# Side-chain replacements in a nanobody directed at a VOC family protein

The target was a VOC family protein from Chloroflexota: MREDGMQVKGLTWLGLRTTQFEEMVKFFRDVMGMQPIRDDPEIAGFQLTNGTQLELYRPEEPFHAFFTTGPVVAFWVDDVDAARATMEAAGIEFIGPIQRAGKTRWNHFRAPDGTVFEILSRADEES

The starting nanobody, numbered sequentially along its chain, was: QVQLQESGGGLVQAGGSLRLSCAASGNIDSFYNVGWYRQAPGKEREFVAAIVVDGSLKYADSVKGRFTISRDNAKNTVYLQMNSLKPEDTAVYYCASGAGYYWGQGTQVTVSS

Predicted complex (target, then binder):
């Protein structure tokens, strides 16, 4: 087990910006049989049976405009703050500050070839 | 529970200016991922401006050059500076985060001719 918060425990989320939003929603819902959990005009979300989530974004959705290198995968880590520090020391470029919602923390980064990925962790809500 | 609160709306004459504020409480995204939307009576809600987490600013074509979105980290607040206001800017303005995951209650902006 890594003590710097970099134990990658799994893939926990996938986001995809697509110019064929309606067709892709239909594909994941009807062909792949995924359970819808979000159905907004510019965002669709699905829950997988193992707890992983998949989100689709229209190009007009502004907050994921930088999703330009294909599907963005979130790696589940113990501590996003510690993982970011370790990755920055290794020369990895992060996109913006760590984001937070409830107990969840995440941060997008570019892999060495420029591909956009994400690290994600959950914090104890009682602290 | 995340709460967003807009303020700064009001009545203003065409050509005038207003500054809207969006303050957040609770456990919320950083202010690098916040947007403004508006809804006029009888119309669908439309995008106005956003600060994206990569630092880029996005604006609807109808407001480019007149509206400026900005952030004050010390006050945990995002602003929308609205200049050269037109009657067609009349709407309820909403602050939203995370592509609409959280919404404020809205603030009325009325631009008279």
């Amino acid at each position: 087990m890594r003590e710097d918060g970099m134990q990658v425990k799994g893939l926990t989320w996938l986001g995809l910006r697509t110019t064929q939003f309606e067709e892709m929603v239909k594909f994941f819902r009807d062909v792949m049989g995924m359970q819808p959990i979000r159905d907004d005009p510019e965002i669709a979300g699905f829950q997988l049976t193992n707890g992983t989530q998949l989100e689709l974004y229209r190009p007009e959705e502004p907050f994921h405009a930088f999703f330009t290198t294909g599907p963005v995968v979130a790696f589940w880590v113990d501590d996003v703050d510690a993982a970011r520090a370790t990755m920055e020391a290794a020369g990895i470029e992060f996109i913006g500050p760590i984001q937070r919602a409830g107990k969840t923390r995440w941060n997008h980064f570019r892999a060495p070839d420029g591909t956009v990925f994400e690290i994600l962790s959950r914090a104890d809500e009682e602290s | 529970q995340v709460q967003l609160q807009e303020s700064g709306g009001g009545l203003v004459q065409a050509g005038g200016s207003l500054r809207l504020s969006c303050a957040a409480s609770g456990n919320i995204d950083s202010f690098y991922n916040v947007g403004w939307y508006r809804q006029a009576p009888g119309k669908e809600r439309e995008f106005v401006a956003a600060i994206v987490v990569d630092g880029s600013l996005k604006y609807a074509d109808s407001v480019k050059g007149r509206f400026t979105i900005s952030r004050d980290n010390a006050k945990n607040t995002v602003y929308l500076q609205m200049n050269s206001l037109k009657p067609e800017d009349t709407a309820v303005y909403y602050c939203a985060s995370g592509a609409g995951y959280y919404w404020g209650q809205g603030t009325q902006v009325t631009v008279s001719s």

Every structure and effect reported here was computed rather than measured.

## CDR3 and CDR1 around target Arg38, Phe63 and Arg100

The first replacement, p.Tyr101Lys, seemed to leave predicted affinity about where it was. Binder Tyr101, in CDR3, had no stable contact with the target, and the lysine only grazed target Arg38. With little apparently lost or gained, the starting design remained the parent sequence, the best so far and the basis for the next variant.

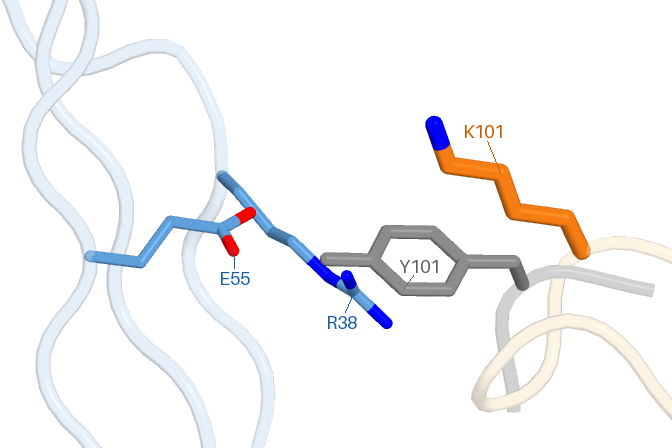
Replacement p.Tyr101Lys, with the old side chain in gray, the new one in orange, and target Arg38 and Glu55 in blue. The close-ups each come from a single predicted structure, whose polar contacts are dashed; only those that persist from model to model count as bonds in the text.

The p.Gly35Tyr/p.Tyr101Asn variant was predicted to associate far less readily than the parent sequence. Binder Gly35, in CDR1, had lain at the edge of target Phe63, and the variant could not be placed reliably on the target. A large ring in place of glycine may have crowded this site, although the two replacements were not separated.

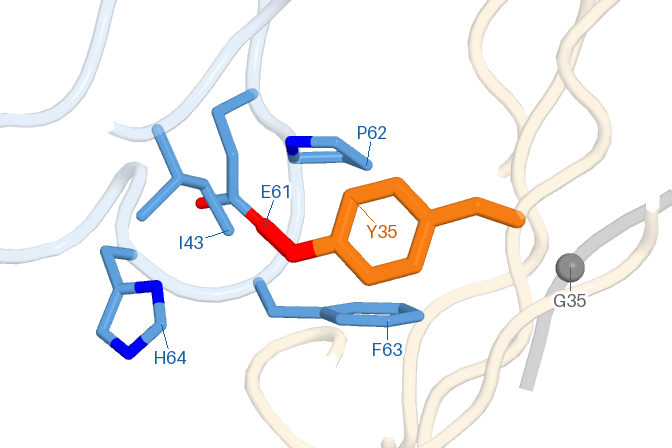
Replacement p.Gly35Tyr with target Ile43, Glu61, Pro62, Phe63 and His64.

For p.Asn33Asp, the computed change in binding was an increase, and this variant became the parent sequence. Both the old and the new CDR1 residue rested against target Phe63 and formed a hydrogen bond to target Gln99. Aspartate added a negative charge with little change of shape, but the unchanged contacts did not explain the gain.

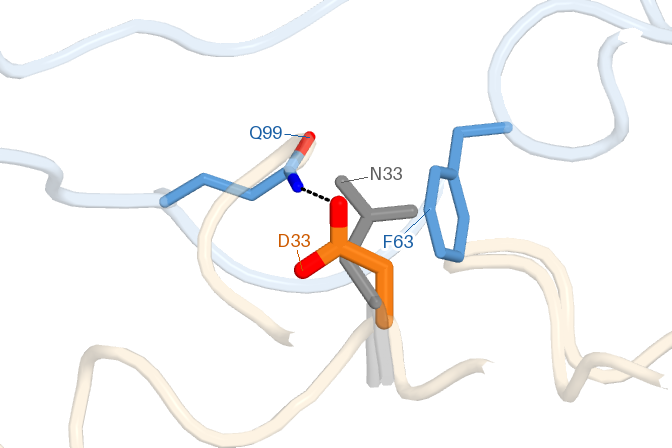
Replacement p.Asn33Asp with target Phe63 and Gln99.

In the same loop, p.Ser30Lys appeared detrimental to modelled binding. The serine had formed a hydrogen bond to the backbone of target Arg100, whereas the lysine found no lasting partner. A long, flexible side chain probably could not reproduce the close approach of a short hydroxyl to the main chain.

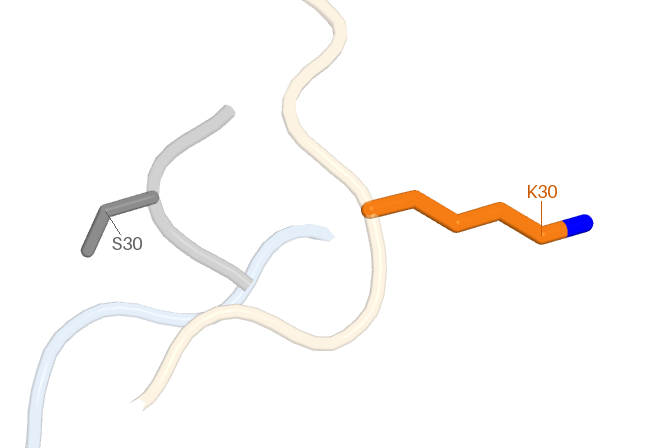
Replacement p.Ser30Lys, with the old binder superimposed on the new pose.

## CDR2 beside target Phe66 and Ile95

The p.Asp54Ile replacement seemed to leave predicted affinity far lower. Binder Asp54 had made only glancing contact with target Phe66 and Ile95, yet with isoleucine no dependable binding arrangement emerged. Nonpolar neighbours on the target were evidently not enough to make a nonpolar side chain suitable here.

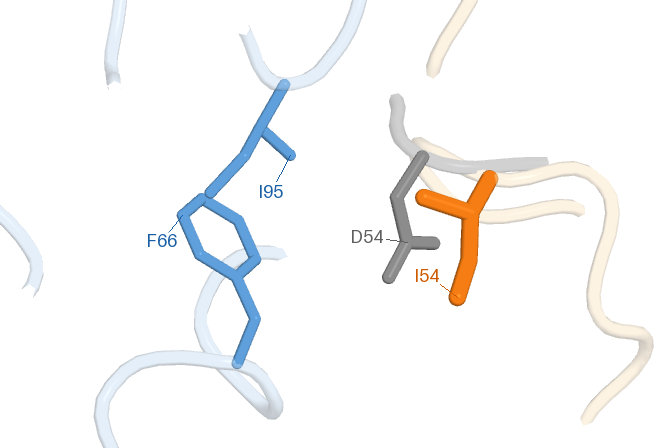
Replacement p.Asp54Ile with target Phe66 and Ile95.

The p.Asp54Asn variant was expected to associate far less readily than the parent sequence. Asparagine kept the same marginal contacts with target Phe66 and Ile95, so these offered no explanation. Both replacements at this position removed a carboxylate, which suggested that its charge, or its influence on the shape of the loop, mattered.

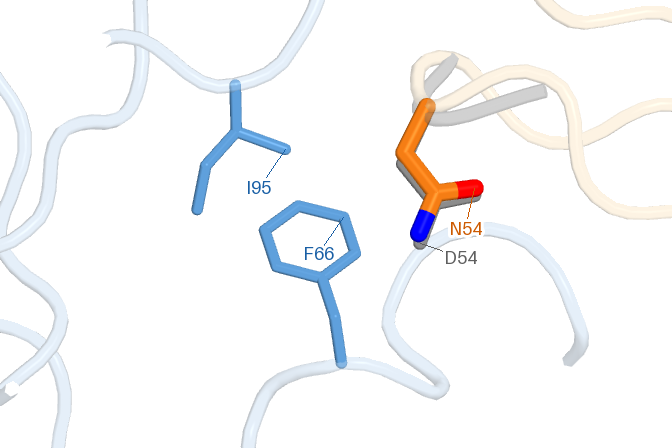
Replacement p.Asp54Asn with target Phe66 and Ile95.

## CDR3 near target Glu42 and Ala101

For p.Gly100Arg, the computed change in binding was negligible. Binder Gly100 had only skirted target Arg38 and Phe63. The arginine lay against Phe63 and formed salt bridges with target Glu42 and Glu61, but it also brought its positive charge close to that of Arg38. Repulsion may have cancelled the attraction, and the replacement was not kept.

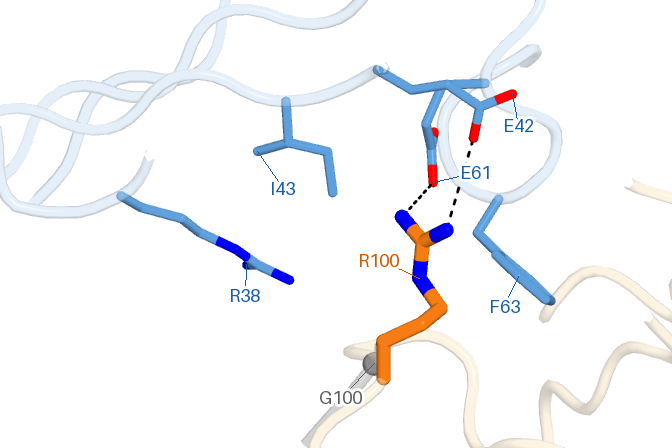
Replacement p.Gly100Arg with target Arg38, Glu42, Ile43, Glu61 and Phe63.

The neighbouring p.Tyr101Ser appeared largely inconsequential for predicted binding. In the current parent sequence, binder Tyr101 leaned on target Ala101. Serine lost that contact, and a hydrogen bond from binder Tyr102 to the backbone of target Gly102 also disappeared. Both interactions therefore seemed dispensable, although the tyrosine was retained.

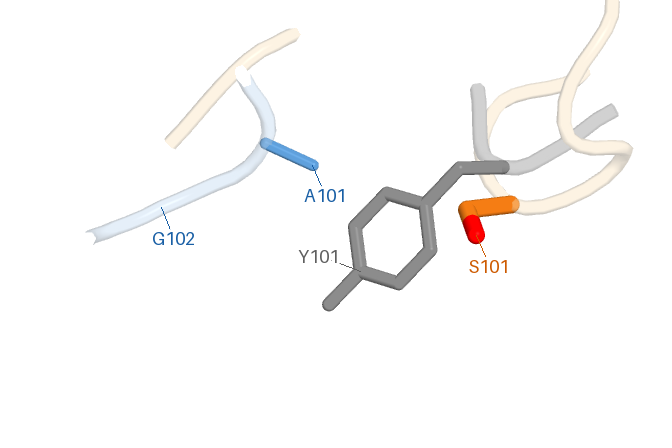
Replacement p.Tyr101Ser with target Ala101 and Gly102.

## CDR1 and CDR2 across target Phe63, Phe66 and Gln99

The p.Val34Leu replacement seemed to leave modelled affinity much as it was, and it was not adopted. Valine and leucine at this CDR1 position both merely brushed target Phe63, so the extra carbon brought no evident packing. Binder Tyr101 again lost its contact with target Ala101 at no apparent cost.

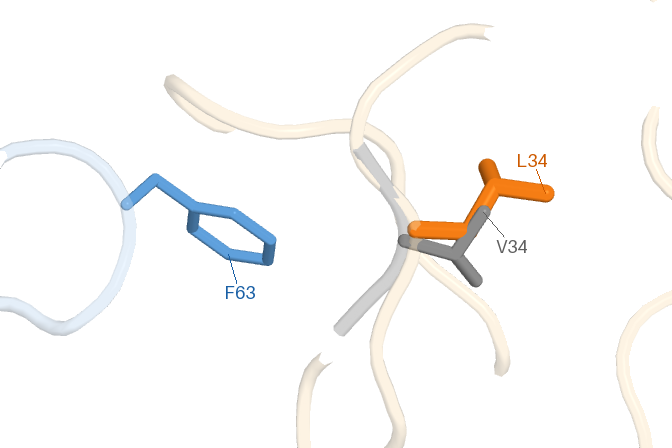
Replacement p.Val34Leu with target Phe63.

The p.Asp33Ile variant was predicted to associate far less readily than the parent sequence. Binder Asp33 had combined packing against target Phe63 with a hydrogen bond to target Gln99, whereas the variant had no convincing position on the target. The isoleucine side chain cannot form hydrogen bonds, and its branch near the backbone may also have fitted poorly.

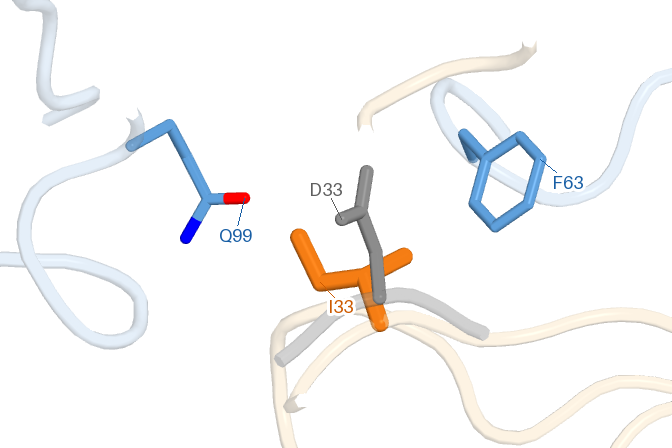
Replacement p.Asp33Ile with target Phe63 and Gln99.

For p.Val53Ser, the computed change in binding was a large decrease. Binder Val53, in CDR2, had nestled against target Phe66 and Gln99, and with serine the arrangement of the complex became uncertain. The smaller, polar residue presumably lacked the hydrocarbon surface needed to cover the phenylalanine ring.

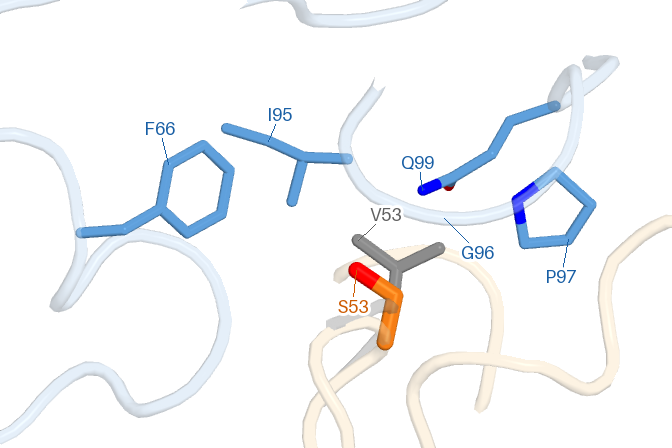
Replacement p.Val53Ser with target Phe66, Ile95, Gly96, Pro97 and Gln99.

The pair p.Ser30Gln/p.Lys58Leu appeared detrimental to predicted binding. Binder Gln30 lay against target Arg100 but lacked the hydrogen bond that serine had made to its backbone. In CDR2, Leu58 met target Pro62 just as lysine had. The missing hydrogen bond was the likelier cause, in keeping with p.Ser30Lys, but neither replacement was examined alone.

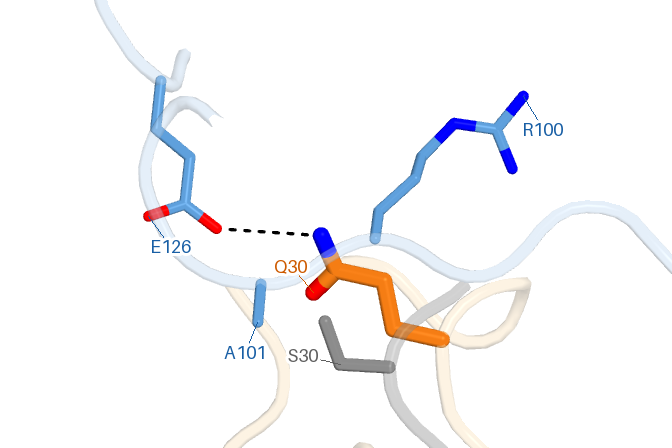
Replacement p.Ser30Gln with target Arg100, Ala101 and Glu126.

Together, p.Asn27Ser/p.Val53Thr seemed to leave expected affinity far lower. Binder Asn27, in CDR1, had scarcely reached target Arg100, while Val53 had sat against target Phe66 and Gln99. No trustworthy complex was obtained for the variant. Threonine resembles valine in shape but exchanges a methyl for a hydroxyl, so polarity at position 53 may have been unwelcome, although a contribution from position 27 could not be excluded.

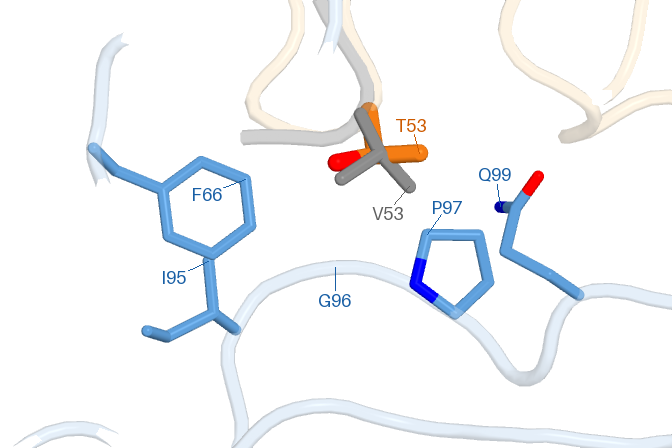
Replacement p.Val53Thr with target Phe66, Ile95, Gly96, Pro97 and Gln99.

## The target surface at Pro62–Phe63 and Gln99–Gly102

The p.Lys58Leu/p.Gly100Pro variant was predicted to associate more readily than the parent sequence, and both replacements were carried forward. Binder Leu58 preserved the contact with target Pro62. Pro100 settled against target Ala101, whereas glycine had only approached target Arg38 and Phe63.

The nanobody also shifted on the target. Binder Asp29 now met target Ala101 and formed a hydrogen bond to the backbone of target Gly102, taking over contacts from binder Tyr101 and Tyr102, while Ser30 gained packing against target Gln99. Proline restricts the backbone and may have favoured this arrangement, but the gain could be assigned only to the pair.

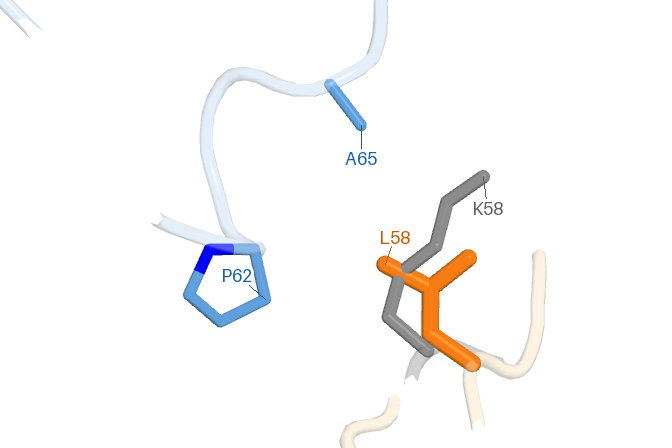
Replacement p.Lys58Leu with target Pro62 and Ala65.

For p.Ala96Leu, the computed change in binding was an increase, and the replacement entered the parent sequence. Alanine at this CDR3 position had hardly reached target Phe63, whereas leucine packed against it, plausibly filling space beside the nonpolar ring. Elsewhere, binder Tyr37 in the framework gained a hydrogen bond to target Glu42, and binder Asp29 lost its packing against target Arg100.

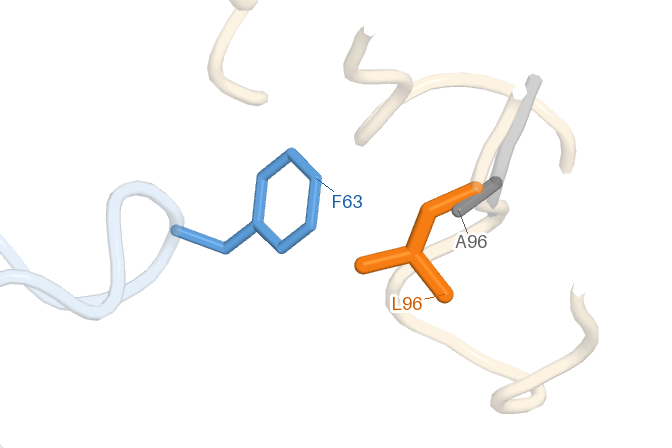
Replacement p.Ala96Leu with target Phe63.

The reversion p.Asp33Asn appeared strongly detrimental to modelled binding. Binder Asp33 had by now kept only its contact with target Phe63, and asparagine retained this while restoring the hydrogen bond to target Gln99. However, binder Asp29 lost its hold on target Ala101 and Gly102, and the main-chain hydrogen bond between binder Ser30 and target Arg100 was broken. Aspartate may thus have helped to position the rest of CDR1, a role worth more than the local hydrogen bond.

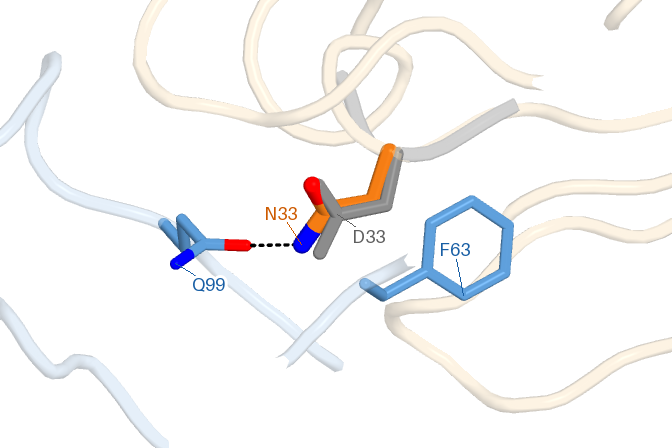
Replacement p.Asp33Asn with target Phe63 and Gln99.

The p.Leu96Tyr replacement seemed to leave predicted affinity far lower. Tyrosine still lay against target Phe63, and binder Asp29 and Ala50 gained contacts with target Arg100 and Phe63, respectively. Against this, binder Ser30 lost its contact with target Gln99 and its main-chain hydrogen bond with target Arg100, and binder Tyr101 parted from target Asp40. Where alanine had seemed too short, the bulkier, more rigid tyrosine may have displaced other parts of the interface.

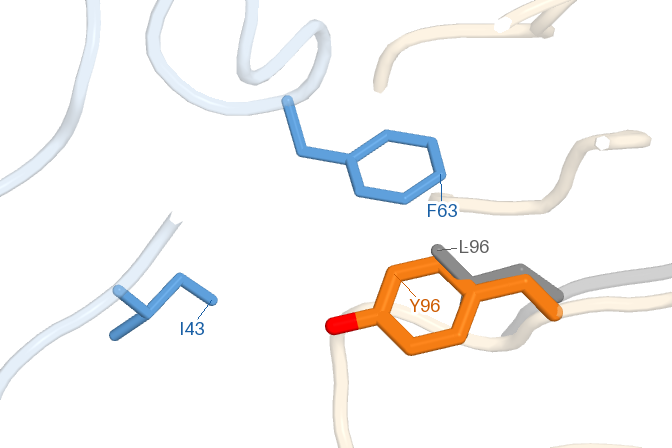
Replacement p.Leu96Tyr with target Ile43 and Phe63.

The p.Ser30Tyr variant was expected to associate less readily than the parent sequence. Binder Ser30 had rested on target Gln99 and Arg100, bonding to the backbone of the latter through both its main chain and its hydroxyl. Tyrosine kept only the packing against Arg100. Binder Asp29 also lost its contacts with target Ala101 and Gly102, although Asp33 regained the hydrogen bond to target Gln99. As with lysine and glutamine, a larger residue apparently prevented close pairing with the target strand.

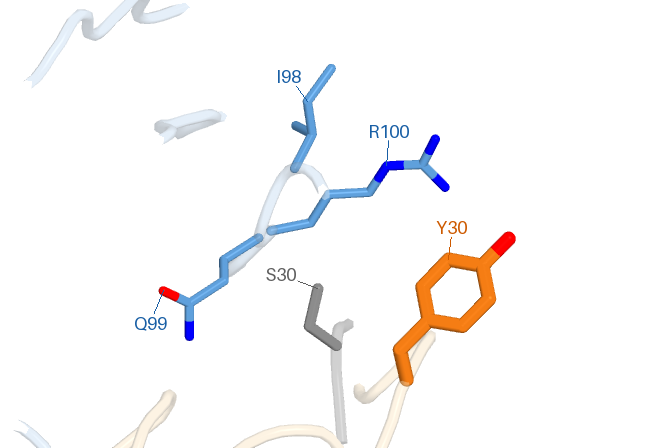
Replacement p.Ser30Tyr with target Ile98, Gln99 and Arg100.

## The interface as a whole

The best design was p.Asn33Asp/p.Lys58Leu/p.Ala96Leu/p.Gly100Pro, which had a confidently modelled interface and was predicted to bind far better than the starting nanobody.

Its sequence was: QVQLQESGGGLVQAGGSLRLSCAASGNIDSFYDVGWYRQAPGKEREFVAAIVVDGSLLYADSVKGRFTISRDNAKNTVYLQMNSLKPEDTAVYYCLSGAPYYWGQGTQVTVSS

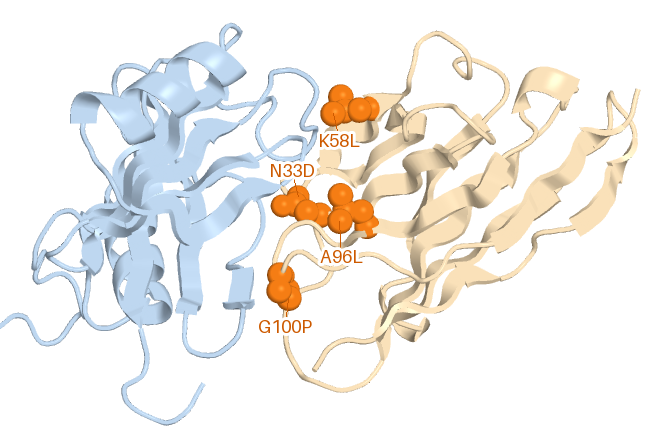
The final complex, with the target in pale blue, the binder in pale orange, and the side chains that differ from the start as orange spheres.

The predictions favoured a binder that covered target Pro62, Phe63 and Phe66 with nonpolar side chains of suitable size. Binder Phe47, Ala50 and Leu58 met Pro62, Val52 spanned both phenylalanines, and Val53 joined Tyr32 against target Pro97 while also covering Phe66. Valine was preferred at binder position 53, and leucine over both alanine and tyrosine at position 96. In CDR3, Ala99 rested on target Trp106, and Tyr101 on target Arg38, Asp40 and Ile43. Binder Pro100 met target Ala101, although its benefit was seen only together with Leu58.

The predictions also favoured close hydrogen bonding between CDR1 and the target backbone at Arg100 and Gly102, made by the small, polar Ser30 and by Asp29. Aspartate was preferred at binder positions 33 and 54, where even asparagine fared worse. The changes to avoid were larger residues at position 30, a polar residue at 53, loss of either of those carboxylates, tyrosine at 96 and, less certainly, bulk at 35. Additional contacts brought no predicted gain when they came with a nearby like charge or at the expense of the CDR1 backbone pairing.